# An antibody against SdhE, swap by swap

The target is the FAD assembly factor SdhE from Gammaproteobacteria.

Target sequence: MTTDEQLASTDVEALRRLRWSCRRGMLELDLLLDAFLKHGFVKLDARGRETFERLLDYPDTTLLQLLMGQMQSSDRDVAHVVEFIRQTARHPS

Starting antibody Fv, with its heavy (HC) and light (LC) chains each numbered sequentially: VH: EVTLKESGPALVKPTQTLTLTCTFSGFSHSTRYLLIGWIRQPPGKALEWLANIWMDMEISYNPSLKNRLTISKDTSKNQVVLTMTNMDPVDTATYYCARMSKRNTIVWGQGTMVTVSS VL: DIQMTQSPSSLSASVGDRVTITCLASEDIRKRLAWYQQKPGKAPKLLIYAADTLESGVPSRFSGSGSGTDYTLTISSLQPEDFATYYCQQQYEPLVTFGGGTKVEIK

Backbone model:
């Protein structure tokens, strides 16, 4: 197994864990996050992906308020990713 | 609120295949995001996860049992079915249907006791 | 896969005692951990999720803490109805794993 094959296997596992973390059990969140995983996550750079993973550590109510535009984050990285998730929901391609 | 009901045999002979059915009801939206799984507990022993089916038919199996397990979902019947081949007396356990709730926490069914003996 | 090591496997304590149960994950699970209570003959019941968030209706004497790989369930003042077996569960990946359980017996 080459280093590239090891990294590819790790990427598959990381993606499964990411999809697992995106399943919140709330329809609104599940729809928004599923759309983002399909159409937007690949467009994030490494900093954006790290920020997205940190965003998934938020309580569901906070995350929903941010993604619905009812709350604004003072963290610039979080605000950027939130806006990108919101844009992806409106324009999935 | 989603409810879960396990069904299947109480007694299975060694080498036979166990088939367990979990029927779910009370679901108010698409079953695409409903996660159903199976967990077992031998008498007096720890919980052991068996399988999940989640998202659009994504499946996860316990690696130590993977060759013996098959899980499937029939949304037209609101059922998730688990089969476990080549049953042995050590597989005697209470089998729980479970769903994943918020943050992938488990909501348990009542469980069904399955005894494997000749 | 992520292995969960739970300790102790059993303990005895008196009503009013402070009880702690530890769960160690084989890798960082980013506070993605749940605690369950199971009484004899019953299905497990959720107590705590996300390491430290108390489920609705669970008495405030239960609390959770921890980060990274090390997690703790605390019962601040043990009550007779707390006789049960307690399990941790990682919430980090689809390959679900549980701790081995801790049986709490009241003296």
């Amino acid at each position: 197994m080459t280093t590239d094959e090891q990294l590819a296997s790790t990427d598959v596992e990381a993606l499964r864990r990411l999809r697992w973390s995106c399943r919140r059990g709330m329809l609104e969140l599940d729809l928004l996050l599923d759309a983002f995983l399909k159409h937007g996550f690949v467009k994030l750079d490494a900093r954006g992906r790290e920020t997205f993973e940190r965003l998934l550590d938020y309580p569901d109510t906070t995350l929903l308020q941010l993604l619905m535009g009812q709350m604004q984050s003072s963290d610039r990285d979080v605000a950027h990713v939130v806006e990108f998730i919101r844009q992806t929901a409106r324009h999935p391609s | 609120e989603v409810t879960l009901k396990e069904s299947g045999p109480a007694l299975v002979k060694p080498t036979q295949t166990l088939t367990l059915t979990c029927t779910f009801s009370g679901f108010s939206h698409s079953t695409r995001y409903l996660l159903i799984g199976w967990i077992r507990q031998p008498p007096g022993k720890a919980l052991e996860w068996l399988a999940n089916i989640w998202m659009d038919m994504e499946i996860s199996y316990n690696p130590s049992l993977k060759n013996r397990l098959t899980i499937s979902k029939d949304t037209s019947k609101n059922q998730v079915v688990l089969t476990m081949t080549n049953m042995d007396p050590v597989d005697t356990a209470t089998y729980y249907c479970a769903r994943m709730s918020k943050r992938n926490t488990i909501v348990w069914g009542q469980g069904t006791m399955v005894t494997v003996s000749s | 896969d992520i292995q969960m090591t739970q300790s102790p496997s059993s303990l005895s304590a008196s009503v009013g005692d402070r009880v702690t149960i530890t769960c160690l994950a084989s890798e960082d699970i980013r506070k993605r951990l749940a605690w369950y209570q199971q009484k004899p003959g019953k299905a497990p019941k959720l107590l705590i999720y996300a390491a430290d968030t108390l489920e609705s209706g669970v008495p405030s004497r239960f609390s959770g803490s921890g980060s990274g790989t090390d997690y703790t369930l605390t019962i601040s003042s043990l009550q007779p109805e707390d006789f049960a077996t307690y399990y941790c569960q990682q919430q980090y990946e689809p390959l679900v794993t549980f701790g081995g359980g801790t049986k709490v017996e009241i003296k």

All structures and changes in binding described here are predictions, not measurements.

## Round 1: HC Y33F and HC M55F

HC Y33, in CDR-H1, rests against target D30, L31 and D34, and hydrogen-bonds to D34 and, through its backbone, to R23. HC M55, in CDR-H2, has no lasting contact. Both become phenylalanine.

Honestly, the double mutant looks like an improvement in predicted binding, and it becomes the working design. HC F33 gives up the bond to target D34 but keeps the packing and extends it to L27. This partly greasy patch probably prefers a ring without a hydroxyl. HC F55 makes no lasting contact either, though the credit cannot be divided between the swaps.

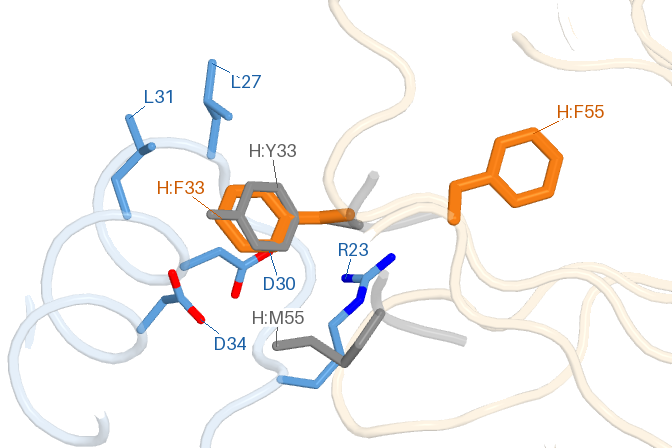
HC Y33F and M55F with target R23, L27, D30, L31 and D34, showing old side chains in gray, new ones in orange and target residues in blue. Here and below, any dashes link polar atoms that lie close in one sampled model; some don't hold up in repeat predictions, and the text doesn't count them.

## Round 2: HC S60Y

HC S60, in CDR-H2, has no regular partner on the target and becomes tyrosine.

It seems from the prediction that this variant binds more strongly than the working design, so we keep it. The ring lies against target R16, which also gains a salt bridge to LC E93, while LC V96 loses touch with target W20. Tyrosine likely spans a gap that serine cannot, offering arginine a flat surface.

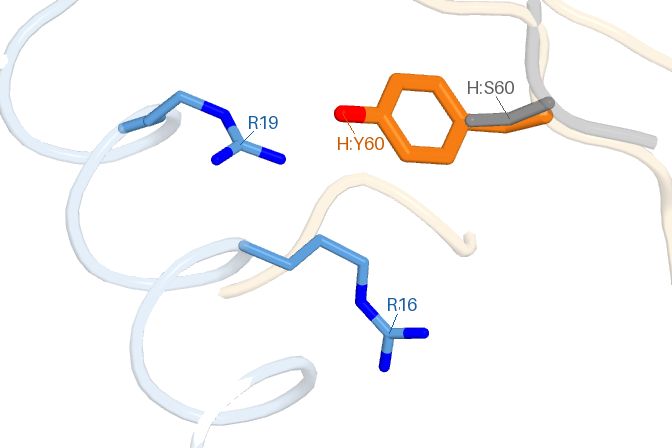
HC S60Y with target R16 and R19.

## Round 3: LC R32F

LC R32, in CDR-L1, forms a salt bridge with target D57 and hydrogen-bonds to S21 and the L56 backbone. Phenylalanine replaces it.

As a result, predicted affinity is lost, and the swap is dropped. The ring only grazes target S21, R24, L56 and D57. With no charge or hydrogen-bond donor, it presumably has little to offer this polar site.

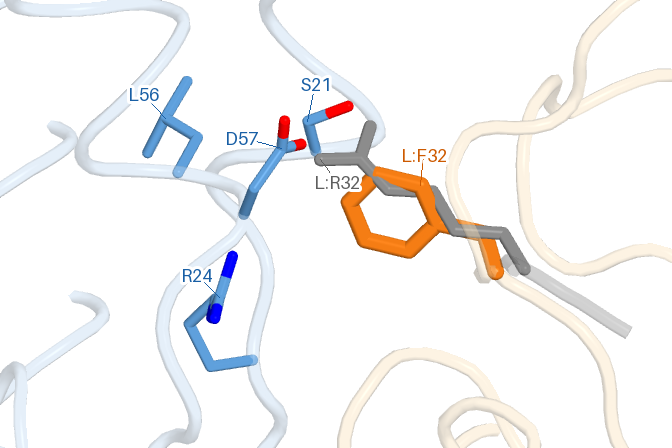
LC R32F with target S21, R24, L56 and D57.

## Round 4: HC Y60M and HC N104S

HC Y60, lying against target R16, becomes methionine. HC N104, in CDR-H3, becomes serine. The asparagine leans on target W20 and hydrogen-bonds to its backbone and to R23.

Honestly, this mutant looks like a large step backward in the model, and neither swap stays. Both new residues lose hold of the target, and HC M100 leaves target W20 as HC K102 moves against it. The shift suggests a disturbed CDR-H3, but either swap could contribute to the loss.

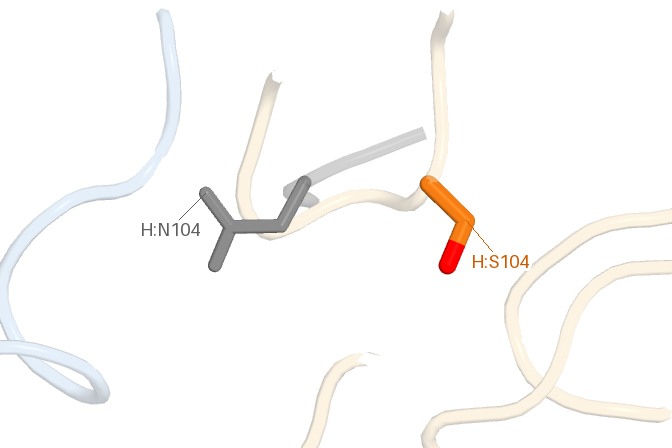
HC N104S, with the old binder laid onto the new pose and no target residue near enough to draw.

## Round 5: HC K102D and LC L95D

HC K102, in CDR-H3, brushes target R24 and G25, while LC L95, in CDR-L3, sits against target R16. Both become aspartate.

It seems that the variant binds less strongly in the model, so the working design stands. HC D102 remains a glancing contact. LC D95 forms a salt bridge with target R16, but LC E93 loses its own, and HC R103 loses its backbone bond to target R24. The new bridge may merely replace an old one, though neither swap is tested alone.

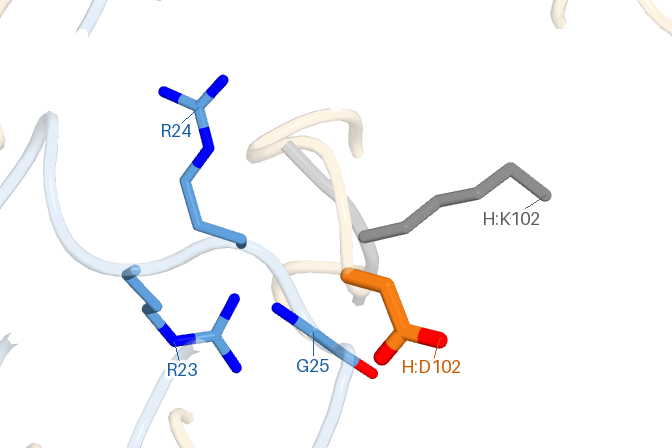
HC K102D with target R23, R24 and G25.

## Round 6: HC N104K

HC N104, the hydrogen-bonding partner of target W20 and R23, becomes lysine.

With this swap, computed affinity falls, and asparagine stays. Lysine still lies against target W20 and bonds to the W20 and R23 backbones. However, the bonds from HC R103 to target R24 and from LC R32 to target S21 disappear. A longer, positive side chain probably unsettles its neighbors in this arginine-rich spot.

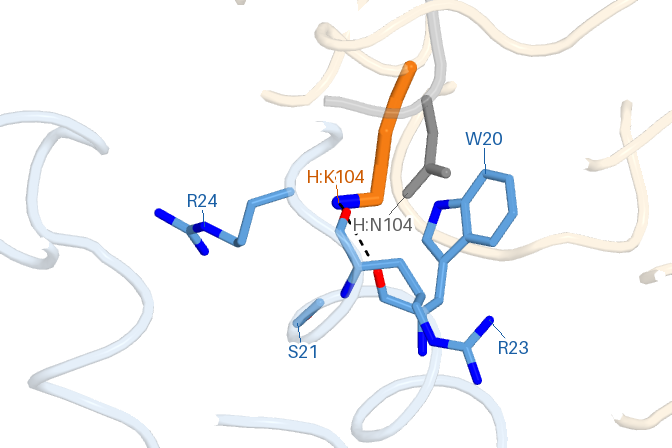
HC N104K with target W20, S21, R23 and R24.

## Round 7: HC L35A and HC R103I

HC L35, in CDR-H1, nestles against target W20 and R23. HC R103, in CDR-H3, runs alongside target R24 despite their like charges, bonds to it backbone to backbone, and forms a salt bridge with D60. They become alanine and isoleucine, respectively.

Frankly, the pair looks like a major setback for predicted binding and is discarded. The antibody can no longer be placed reliably on the target, so there are no new contacts to interpret. Lost packing and a lost salt bridge are both plausible causes.

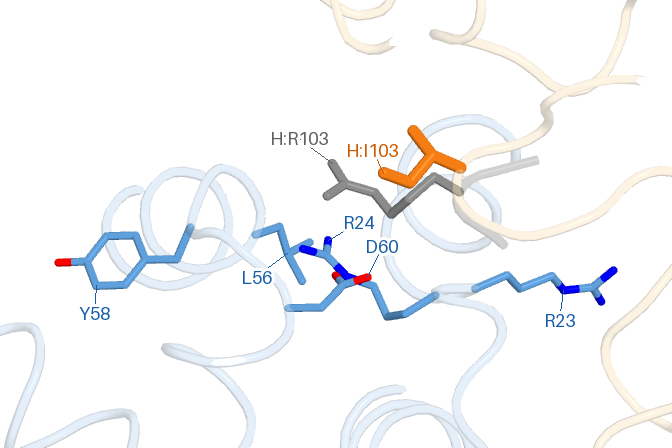
HC R103I with target R23, R24, L56, Y58 and D60.

## Round 8: HC N104T

HC N104, still bonded to target W20 and R23, now becomes threonine.

The modelled variant seems to bind less strongly than the working design and is set aside. Threonine finds no stable contact. Although polar, it is probably too short to reach the partners of asparagine's amide.

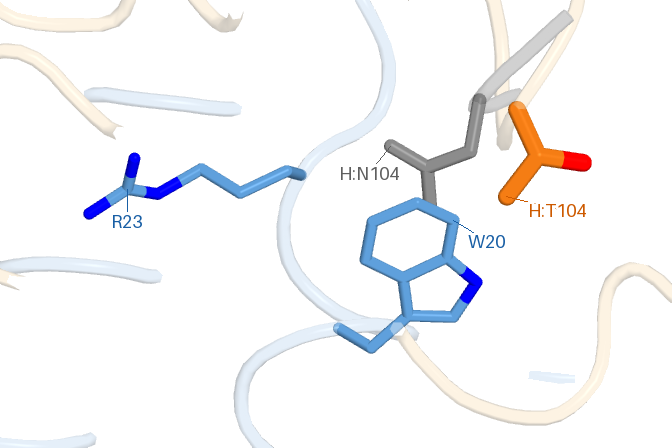
HC N104T with target W20 and R23.

## Round 9: HC M100I and HC N104K

HC M100, in CDR-H3, presses against target W20 and bonds through its backbone to R23. It becomes isoleucine, while HC N104, which shares those partners, becomes lysine.

As a result, predicted affinity drops, and neither swap is kept. Both residues still touch target W20, but HC I100 lacks the backbone bond, and HC R103 loses its bonds to target R24 and D60. Since lysine alone is already unfavorable, isoleucine's share is unclear.

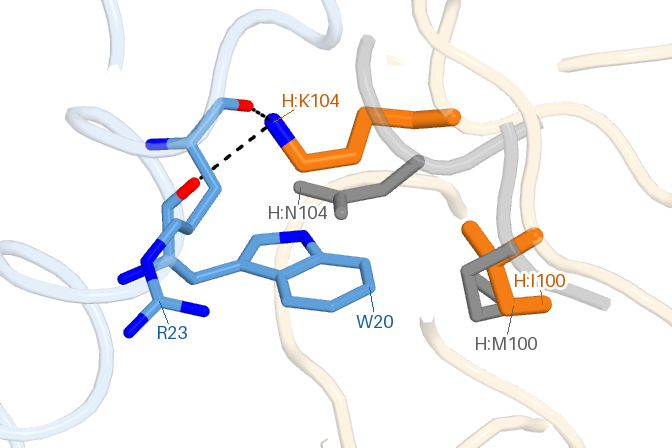
HC M100I and N104K with target W20 and R23.

## Round 10: HC F33M and LC P94S

HC F33 covers target L27, D30, L31 and D34, and LC P94, in CDR-L3, fits against target R16 and W20. They become methionine and serine, respectively.

Honestly, the mutant looks like a step backward in the prediction, so we leave it. HC M33 keeps the backbone bond to target R23, but its packing shrinks to D30. LC S94 retains only target W20. Thinner packing at either site could explain the result.

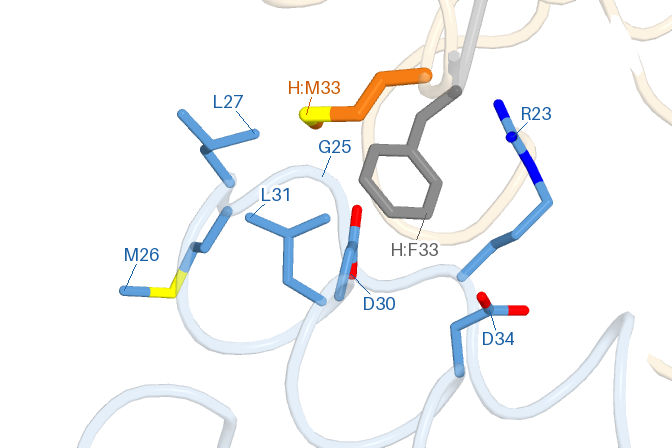
HC F33M with nearby target residues, including R23, L27, D30, L31 and D34.

## Round 11: LC L95N

LC L95, resting on target R16, becomes asparagine.

It seems that this variant binds about as strongly as the working design in the model, and leucine stays. Asparagine hydrogen-bonds to target R16 and HC Y60 reaches target W20, but LC E93 loses its bridge to R16. The gains and the loss may cancel.

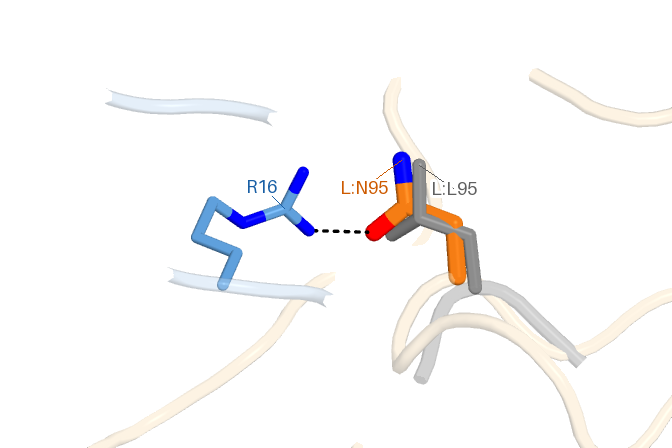
LC L95N with target R16.

## Round 12: HC L34Q

HC L34, in CDR-H1, has no persistent target contact and becomes glutamine.

The swap costs predicted affinity and is dropped. Glutamine only skims target R23, so the contacts do not explain the loss. Leucine may help support the loop from within.

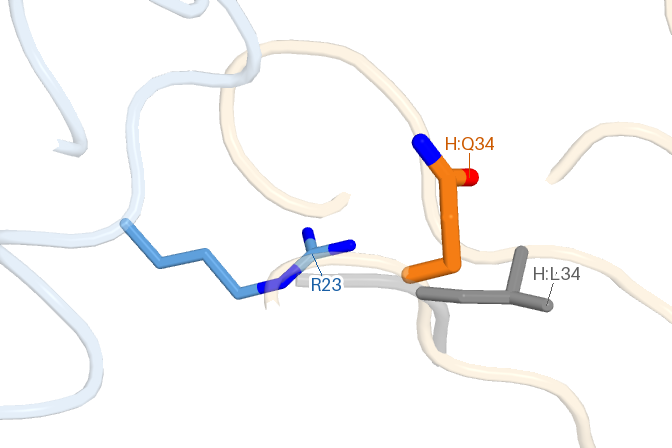
HC L34Q with target R23.

## Round 13: LC P94Y

LC P94, tucked against target R16 and W20, becomes tyrosine.

Honestly, this looks like a large step backward in computed binding, and proline stays. Tyrosine keeps both contacts and adds a hydrogen bond to target E13, but HC M100 and HC N104 lose their grip on target W20. The bulky ring likely disturbs the fit around that tryptophan, at a cost the new bond cannot repay.

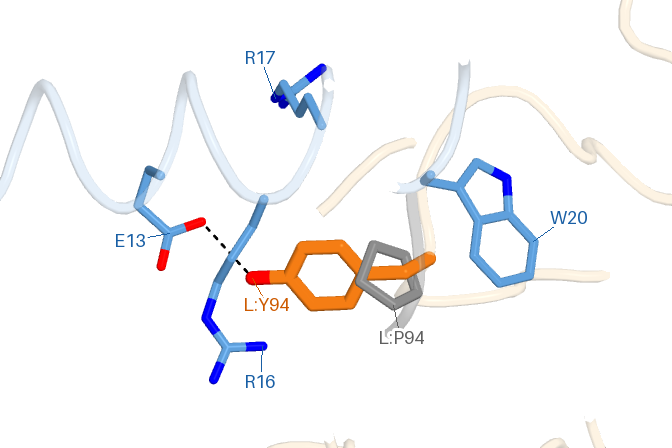
LC P94Y with target E13, R16, R17 and W20.

## Round 14: HC F33V

HC F33, which spans target L27, D30, L31 and D34 and bonds through its backbone to R23, becomes valine.

The variant is predicted to bind less strongly than the working design, so the ring stays. Only the contact with target L27 survives. Like methionine, valine apparently cannot cover the patch as a broad aromatic ring does.

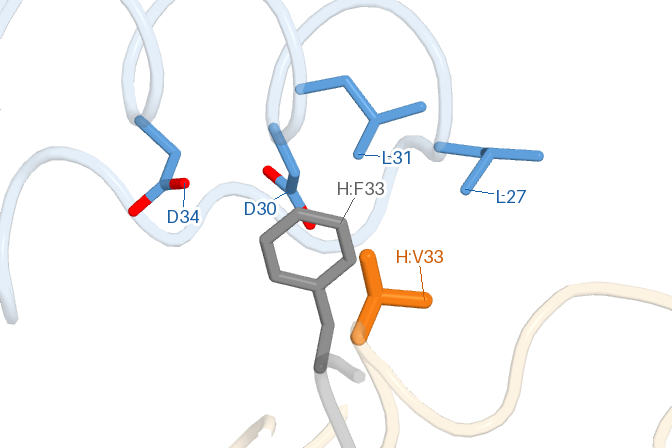
HC F33V with target L27, D30, L31 and D34.

## Round 15: LC D52S and LC Q91H

LC D52, in CDR-L2, has no settled target contact and becomes serine. LC Q91, in CDR-L3, bonds through its backbone to target W20 and becomes histidine.

As a result, predicted affinity is neither clearly gained nor lost, and the working design is unchanged. LC S52 stays uninvolved and LC H91 keeps the bond, probably because a backbone contact depends little on the side chain. A new salt bridge between HC D56 and target R19 brings no evident net benefit.

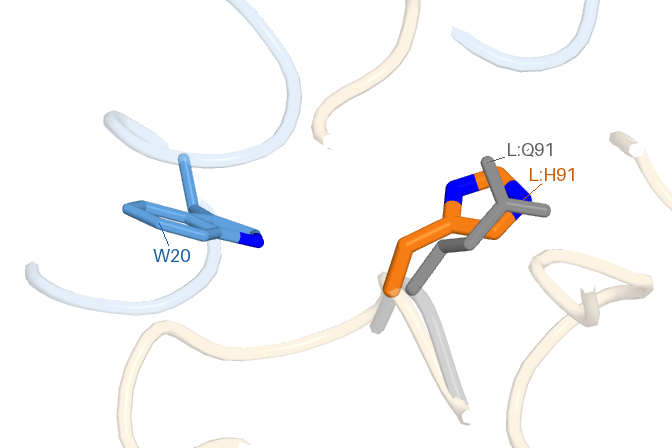
LC Q91H with target W20.

## Round 16: LC R30V

LC R30, in CDR-L1, forms a salt bridge with target D57. Valine takes its place.

Frankly, the mutant looks like a setback in the model and is not kept. Valine scarcely reaches target D57, and LC R32 loses its bond to the target L56 backbone. LC R30 likely supplies a matching charge and also steadies its neighbor.

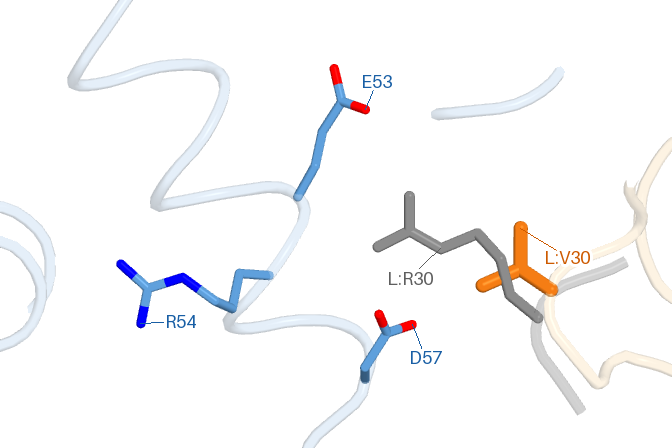
LC R30V with target E53, R54 and D57.

## Round 17: HC S101G

HC S101, in CDR-H3, makes only light contact with target R23 and becomes glycine.

It seems from the prediction that this variant binds more strongly, and it becomes the working design. Glycine merely brushes target R23 and G25, which does not explain the gain. Removing the side chain may give the loop room or freedom to settle.

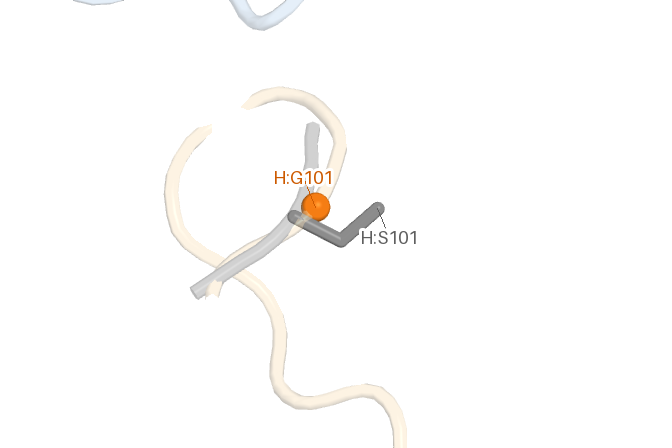
HC S101G, with no target residue near enough to draw.

## Round 18: HC G101T

HC G101, lightly touching target R23 and G25, becomes threonine.

As a result, computed affinity is lost, and glycine stays. Threonine holds no contact of its own, and HC H29 comes away from target L27. Glycine outranks both serine and threonine here, suggesting that a side chain hinders the loop's fit.

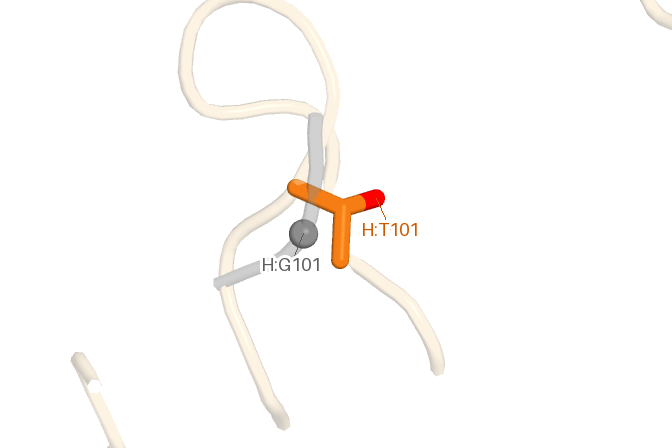
HC G101T, with no target residue close enough to show.

## The final design

The best design carries HC Y33F, M55F, S60Y and S101G with an unchanged LC, and its predicted binding is far better than that of the start.

Final sequence: VH: EVTLKESGPALVKPTQTLTLTCTFSGFSHSTRFLLIGWIRQPPGKALEWLANIWFDMEIYYNPSLKNRLTISKDTSKNQVVLTMTNMDPVDTATYYCARMGKRNTIVWGQGTMVTVSS VL: DIQMTQSPSSLSASVGDRVTITCLASEDIRKRLAWYQQKPGKAPKLLIYAADTLESGVPSRFSGSGSGTDYTLTISSLQPEDFATYYCQQQYEPLVTFGGGTKVEIK

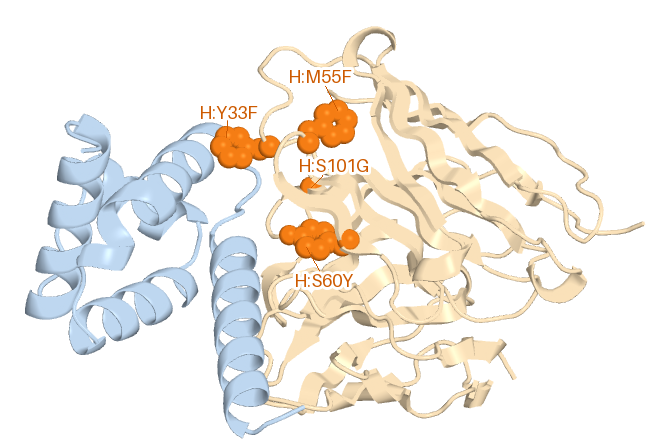
The whole final complex, with the target in pale blue, the binder in pale orange and the side chains that differ from the start as orange spheres.

## What SdhE wants from a binder

The predictions favor a close fit around target W20 and R23, supplied by hydrophobic HC L35 and HC M100, compact LC P94 and the amide of HC N104. Asparagine outperforms both threonine and lysine there, and glycine is preferred nearby at HC 101.

On either side, they favor aromatic rings: phenylalanine at HC 33 over target L27, D30, L31 and D34, and tyrosine at HC 60 against target R16. Target D57 is best served by arginines at LC 30 and LC 32. HC R103 pairs with target D60 and looks worth preserving, although it is only ever changed together with HC L35.

The predictions argue against bulk at LC 94, a nonaromatic residue at HC 33, glutamine at HC 34 and hydrophobic replacements for those LC arginines. They also give little reward for a new hydrogen bond or salt bridge that displaces existing contacts, especially those around target W20.